Target, a DUF4345 domain-containing protein from Frankia: MDDDRERRLAILCQLTGATCVAISAFHLALGTNRTVLGAGDVTASVDSHERFVLTIFGGYGLAWLRAARGRPVAVDEVRALSALMAAGGASRLISLAHRGRPHWFHLLLAGVEFALPAATIALTHGELPAGTRDVRPREDGAIA

Starting binder, a nanobody (VHH): EVQLVESGGGLVQAGGSLRLSCVASGITLSTLALAWYRQPPGNERDWVATINLVDSDYADSVKGRFTVSRDNAKNTLYLQMNSLEPEDTATYYCWDEFRDIWGQGTLVTVSS

The predicted pose of the binder on its target:
């Protein structure tokens, strides 16, 4: 992976991870009624479940940050984390099919949850195993 | 003006220690990714250490000998280098990866 792609991947991983941690902290601090848009006044059962899930989501955010701590970035870990994100996005489609259209923000999140895995695929495409020297074309646009 | 300025380099005998500092001016150092790289004479830049929000990591050649840390109150990134070897001779650079800003470098020379 060339230096520019690796930098962008590292930034993407760390922004994703920091955002997940921030979302977890925000939801736990303010509670489900105030943070899940469109939820209204939820039951205690829903609130309890949501707080557990958001705590795990914070841990997921930490995993993104850990994957990007070294250089080269841990591509296998990033791909696994991205696959989980895409699966989460797909699970929202099940909700759409069974319960109909949610508050628009959740549709936006579904878009993000597919876009981020797509971006990681684009940034890691053709990545060689660890230990490969970064060899970028010396000339503008030249292909060796 | 936004700058990263490294300091603390110099001549040291093998087995010695140095602490490098990287002070940011005009900005607060990124919380996400800060790194140390080094360029040995006549060679390419090599990664040394990275620190992010939760953890740090090191190149295999320096693990156990070097420690990266940050002091947010002083807006400073540190590299503690212990058990220095002649192979550690290089110009050391700090890098704010998020902003893509490099420091000017500080020379470390390790003599036998």
């Amino acid at each position: 992976m060339d230096d520019d792609r690796e930098r962008r991947l590292a930034i993407l991983c760390q922004l994703t991870g920091a955002t997940c941690v921030a979302i977890s902290a925000f939801h736990l601090a303010l509670g489900t009624n105030r943070t899940v848009l469109g939820a209204g006044d939820v039951t205690a059962s829903v609130d309890s479940h949501e707080r557990f899930v958001l705590t795990i989501f914070g841990g997921y955010g930490l995993a993104w940050l850990r994957a990007a701590r070294g250089r080269p970035v841990a591509v296998d870990e990033v791909r696994a984390l991205s696959a989980l994100m895409a699966a989460g996005g797909a699970s929202r489609l099940i909700s759409l099919a069974h319960r109909g259209r949610p508050h628009w923000f959740h549709l936006l999140l579904a878009g993000v949850e597919f876009a981020l895995p797509a971006a990681t695929i684009a940034l890691t495409h053709g990545e060689l195993p660890a230990g490969t020297r970064d060899v970028r074309p010396r000339e503008d646009g030249a292909i060796a | 003006e936004v700058q990263l300025v490294e300091s603390g380099g110099g001549l040291v005998q093998a087995g010695g220690s140095l602490r490098l500092s990287c002070v940011a001016s005009g900005i607060t150092l990124s919380t996400l990714a800060l790194a140390w790289y080094r360029q040995p004479p006549g060679n390419e830049r090599d990664w040394v250490a990275t620190i992010n929000l939760v953890d740090s990591d090191y190149a295999d050649s320096v693990k156990g000998r070097f420690t990266v840390s940050r002091d947010n109150a002083k807006n400073t990134l540190y590299l503690q280098m212990n058990s220095l070897e002649p192979e550690d001779t290089a110009t050391y650079y700090c890098w704010d990866e998020f902003r893509d800003i490099w420091g000017q470098g500080t020379l470390v020379t390790v003599s036998s």

The site joins two stretches of the target: a helical face bearing R7, I11, Q14 and L15, and a segment running from helical L65 into the loop R69, G70 and R71. The starting nanobody meets the first with L32 of CDR1 and with CDR3, and the second mainly with CDR2 and framework W47. Residues are numbered sequentially along each chain, not by an antibody scheme. All structures and changes in binding described here are computed, not measured. Each variant is built on and compared with the parent sequence, meaning the best design up to that point.

The first variant combines the CDR3 mutations E97R, F98Y and D100Q, and is probably a much weaker binder than the parent sequence. In the parent, E97 forms a salt bridge with target R71, F98 rests against target I11, and D100 lies against target R7. The variant has no reliable pose. Trading two acids for an arginine and an amide plausibly suits this basic surface poorly, but the three effects cannot be separated.

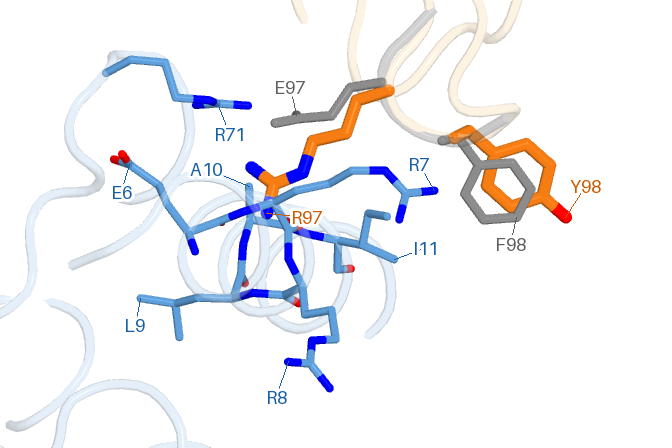
E97R and F98Y overlaid on the parent pose near target R7, I11 and R71, with old side chains in gray, new ones in orange and target residues in blue. The close-ups each come from a single predicted structure, whose polar contacts are dashed; only those that persist from model to model count as bonds in the text.

For E97R alone, the predicted outlook is strongly negative. Besides pairing with target R71, the parent glutamate lies along target R7 and makes a backbone hydrogen bond to it. Arginine would put a positive charge between two others, which may explain why no dependable complex emerges.

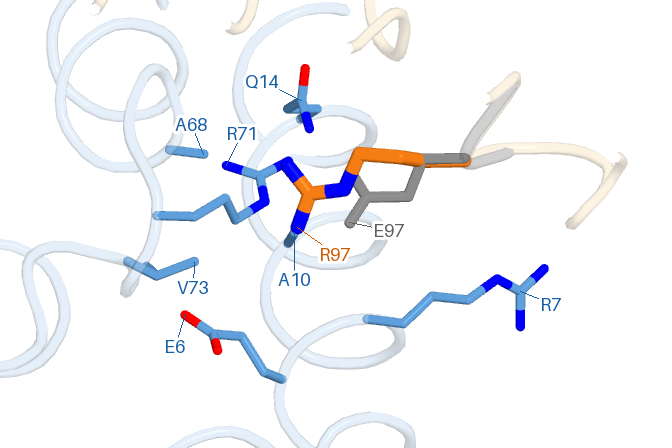
E97R overlaid on the parent pose, with target R7 and R71.

V54I and D55N in CDR2, together with R99N in CDR3, seem to hurt predicted binding severely. Binder V54 contacts target L65, D55 forms salt bridges with target R66 and R69, and R99 only grazes target R7. Neutralizing D55 is a plausible cause, although the variant's pose is uncertain and no mutation is isolated.

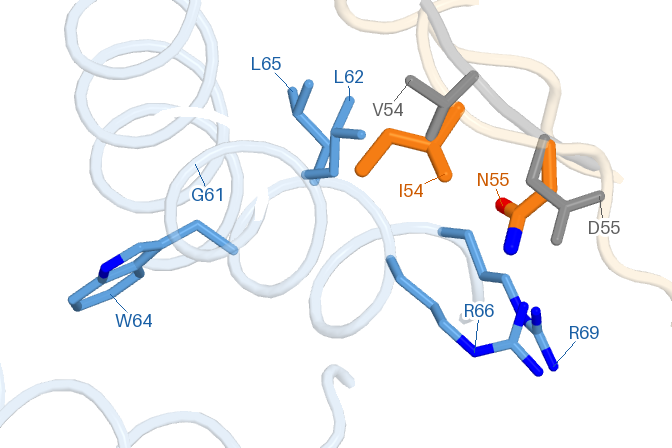
V54I and D55N overlaid on the parent pose, with target L65, R66 and R69.

E97W is predicted to be far worse than the parent sequence, and its placement is unresolved. Tryptophan could in principle stack against arginine, but it cannot replace the salt bridge to target R71. Since both a basic and an aromatic replacement fare badly, the glutamate's negative charge probably matters.

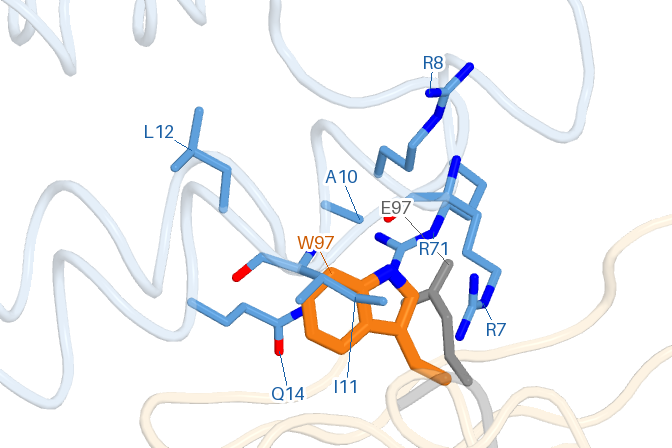
E97W overlaid on the parent pose, with target R7, I11 and R71.

According to the prediction, the variant with L32T, T50E and D100Y binds much less well than the parent sequence. The original residues contact target Q14 and L15 (L32), R69 (T50) and R7 (D100). Threonine offers the helix less nonpolar surface, and the other replacements add bulk, but without a trustworthy pose the cause remains open.

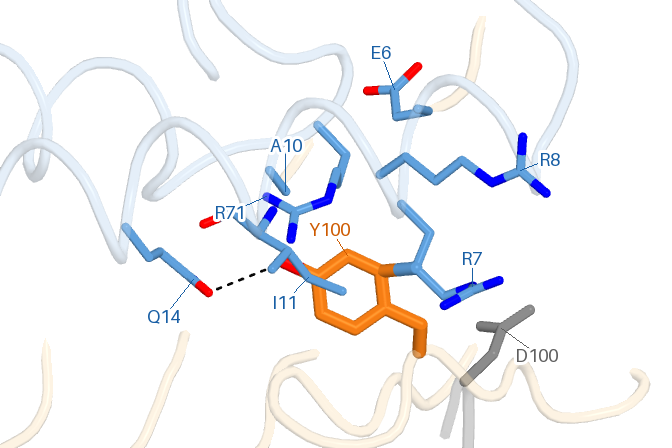
D100Y, with target R7, I11 and R71.

Given S56Q, E97D and R99E, the nanobody will likely bind far more weakly. S56 and R99 only brush target R69 and R7, respectively, whereas E97 holds the salt bridge to target R71. No clear pose is found. Aspartate may be too short to stand in for glutamate, though the other mutations could be responsible; extra negative charge is evidently no guarantee.

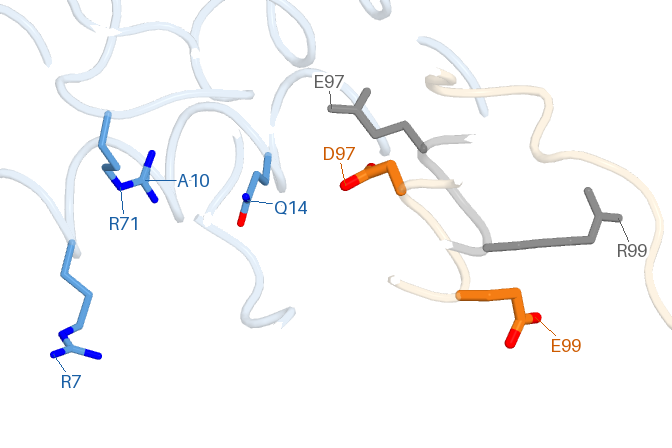
E97D and R99E, with target R7 and R71.

Versus the parent sequence, the variant with L32F, F98I and D100G is probably the stronger binder. F32 keeps the contact with target Q14 but not L15, I98 preserves the backbone hydrogen bond to target R7 and the packing on I11, and G100 largely lets go of R7. The pose shifts, and binder N52 exchanges its hydrogen bond to the target L65 backbone for bonds to Q14 and the R69 backbone. Binder T50 leaves target R69, and D55 loses its salt bridge to R66. The new seating of N52 may underlie the gain, but no single mutation can be credited. All three are carried forward.

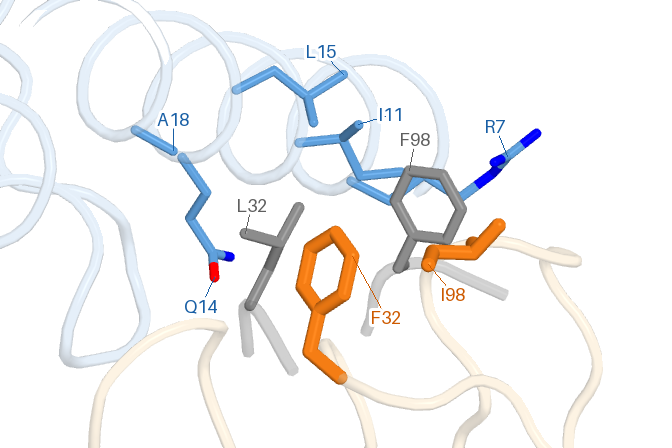
L32F and F98I, with target R7, I11, Q14 and L15.

The outlook for F32W, in CDR1, is a likely gain in binding. Phenylalanine packs against target Q14 alone, whereas tryptophan, with another shift in pose, spans I11, Q14 and L15. The larger ring presumably covers more of the nonpolar face of this helix. W32 joins the parent sequence.

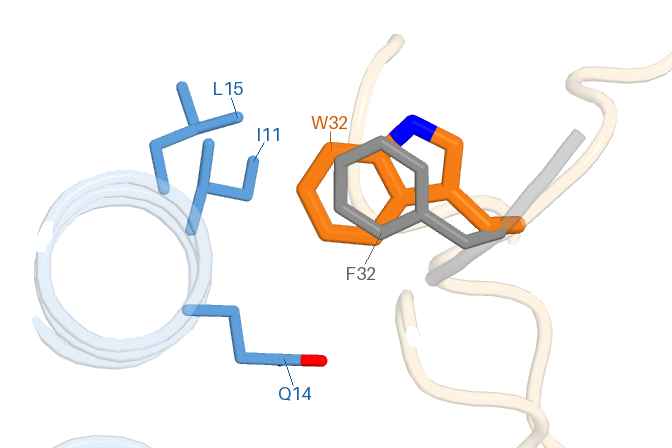
F32W, with target I11, Q14 and L15.

L53M, in CDR2, appears to weaken binding in the model. Leucine now rests on target Q14 and makes a backbone hydrogen bond to it. Methionine keeps both interactions and extends to target L15 and A18, but the pose moves, costing binder D55 its packing on target R69 and S56 its backbone hydrogen bond to that residue. The added reach along the helix seems not to repay the looser hold on the loop.

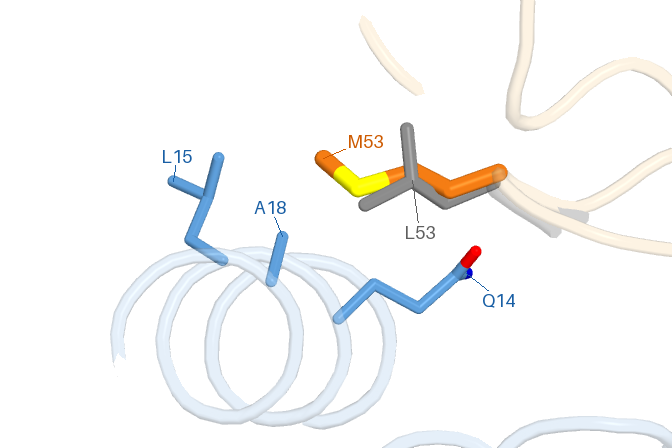
L53M, with the parent overlaid on the variant's pose beside target Q14, L15 and A18.

For T50Q in CDR2, the computed verdict is much worse. Threonine only skims target R71, while the longer glutamine presses against it. The binder shifts, bringing its L53 onto target A18, and N52 loses the hydrogen bonds it makes to target Q14 and R71 in the parent. A new contact thus appears to displace more valuable ones.

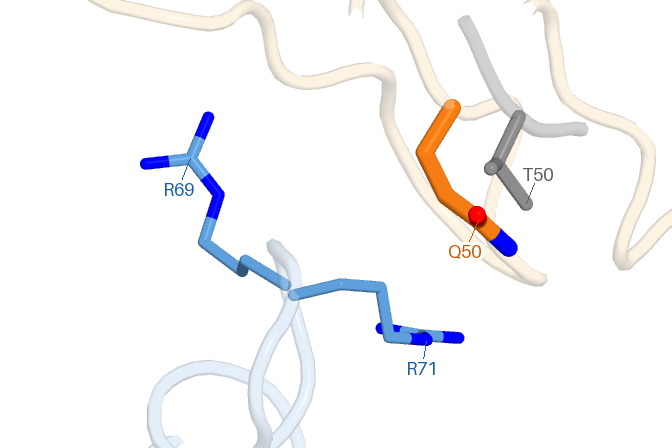
T50Q, with target R69 and R71.

The prediction has N52T binding far more weakly than the parent sequence. Asparagine ties the two parts of the site together, hydrogen bonding to target Q14, R71 and the backbone of R69. Threonine retains only packing on R69, and in the shifted pose binder D55 no longer packs there. A short hydroxyl side chain probably cannot replace an amide that both donates and accepts hydrogen bonds.

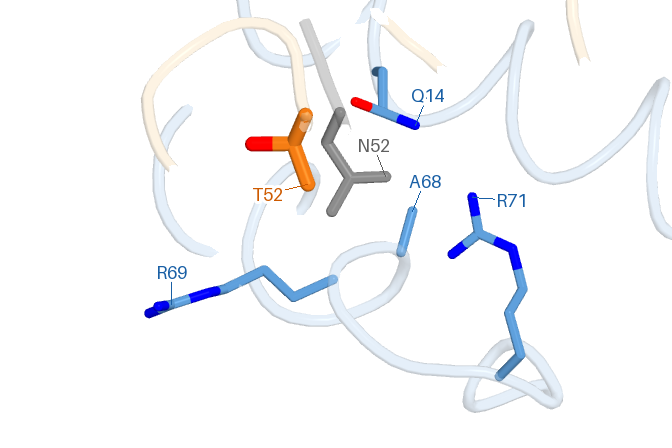
N52T, with target Q14, R69 and R71.

With N52Y, binding is expected to fall sharply, and the complex cannot be modelled with confidence. Tyrosine is much larger than asparagine and, like threonine, lacks the amide, so it probably cannot reproduce the links to target Q14, R69 and R71.

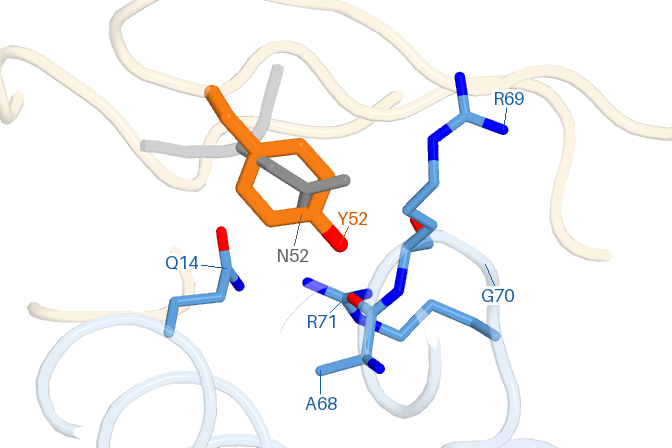
N52Y overlaid on the parent pose, with target Q14, R69 and R71.

Relative to the parent sequence, the variant with W32Y, N52W and G100Q is probably a far weaker binder. It shrinks the ring covering target I11, Q14 and L15, removes the N52 amide, and adds a side chain near target R7. No reliable pose results. The single mutations at position 52 suggest that this change could suffice, leaving the other two unjudged.

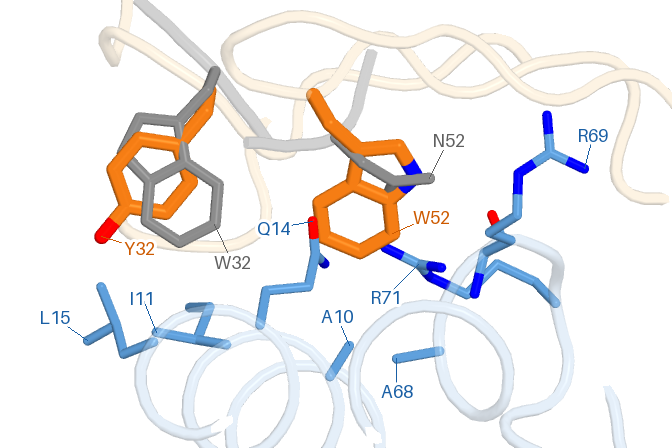
W32Y and N52W overlaid on the parent pose, with target I11, Q14, L15, R69 and R71.

For N52L, L53F and I98V together, the binding forecast is strongly unfavorable, with no settled pose. Leucine is near asparagine in size but cannot make its side-chain hydrogen bonds, which is a likely contributor. The effects of enlarging L53 beside target Q14 and trimming I98, whose backbone bonds to target R7, are not separable.

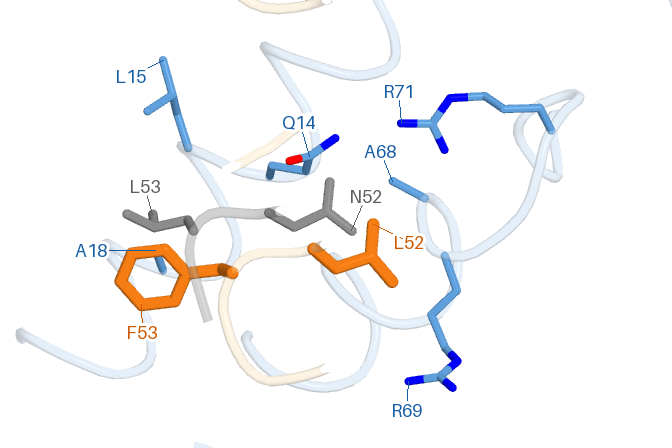
N52L and L53F, with target Q14, A18, R69 and R71.

L53Y seems very damaging to predicted binding. Tyrosine keeps the backbone hydrogen bond to target Q14 but packs on A18 instead of Q14. The contacts do not fully explain so large a loss, although methionine also reaches A18 and also fares worse, suggesting that the more compact leucine fits better.

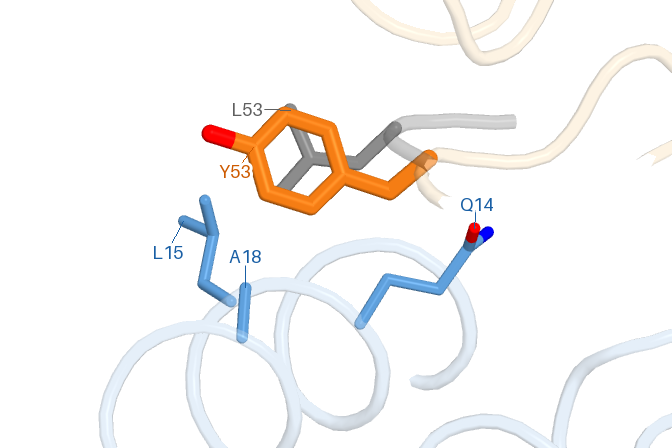
L53Y, with target Q14, L15 and A18.

T50G is computed to be far worse, and yields no credible pose. The slight contact between threonine and target R71 hardly accounts for this. Threonine may instead support the shape of CDR2, which the flexible glycine would do poorly.

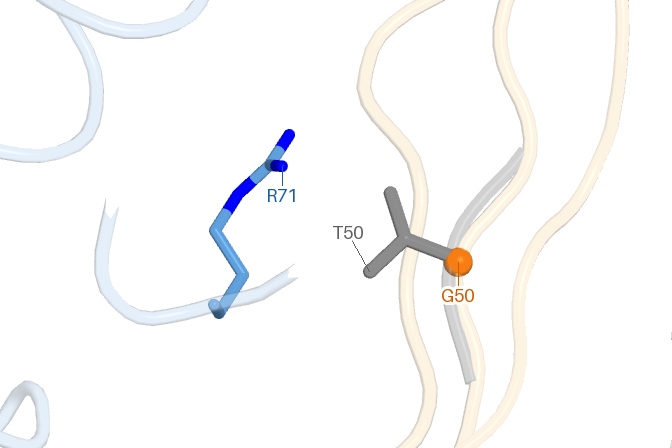
T50G overlaid on the parent pose, with target R71.

By the prediction, the variant with W32T, D55W and R99D binds much more weakly than the parent sequence. It gives up the ring on target I11, Q14 and L15 and the salt bridge to target R69, and reverses a charge at the edge of target R7. Either of the first two losses could matter, but the pose is undetermined and the effects are confounded.

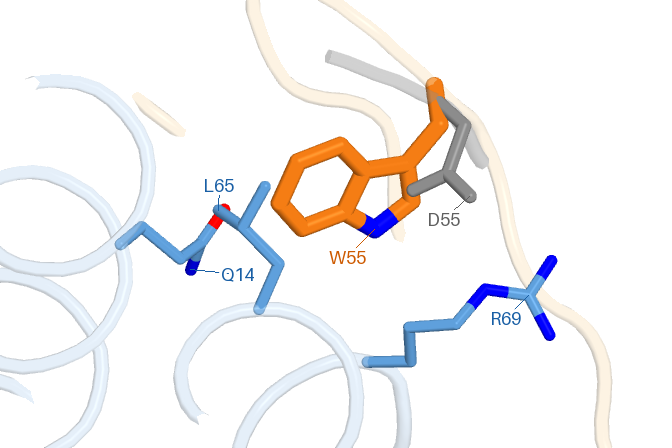
D55W overlaid on the parent pose, with target Q14, L65 and R69.

If the nanobody carries T50W, it will likely bind far less well. No dependable pose is obtained, and the large ring may crowd target R71, which threonine only just reaches. With glycine, glutamine and tryptophan all unfavorable, this position seems to need a small side chain of particular shape.

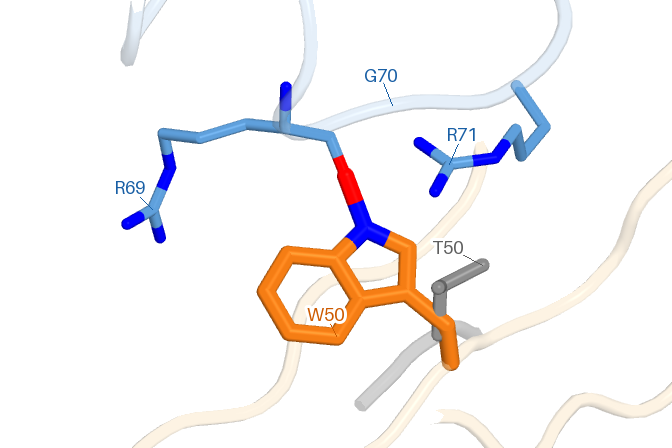
T50W, with target R69, G70 and R71.

The best design overall carries L32W, F98I and D100G and is predicted to bind far better than the starting nanobody: EVQLVESGGGLVQAGGSLRLSCVASGITLSTWALAWYRQPPGNERDWVATINLVDSDYADSVKGRFTVSRDNAKNTLYLQMNSLEPEDTATYYCWDEIRGIWGQGTLVTVSS

Its modelled interface is confident and includes further framework contacts, with binder E44 forming a salt bridge to target R136 and W102 resting on target P137 and E139.

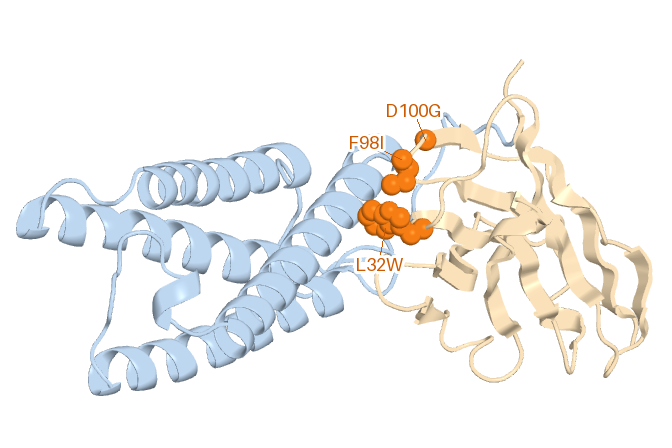
The final complex, with the target in pale blue, the binder in pale orange and side chains that differ from the start as orange spheres.

Against this target, the predictions favor a large aromatic side chain at binder position 32, with tryptophan covering target I11, Q14 and L15. They favor asparagine at 52 to link target Q14 with R69 and R71, and glutamate at 97 to pair with R71 beside R7. Threonine at 50 and leucine at 53 are preferred to every replacement tried. Binder D55 pairs with target R69 and I98 and G100 are accommodated near R7, but these positions change only in combinations, while the contacts of W47 and W95 are untested. The predictions disfavor a basic or bulky residue at 97, loss of the amide at 52, glycine or larger residues at 50, and longer side chains at 53, where added contact with the target does not bring better computed binding.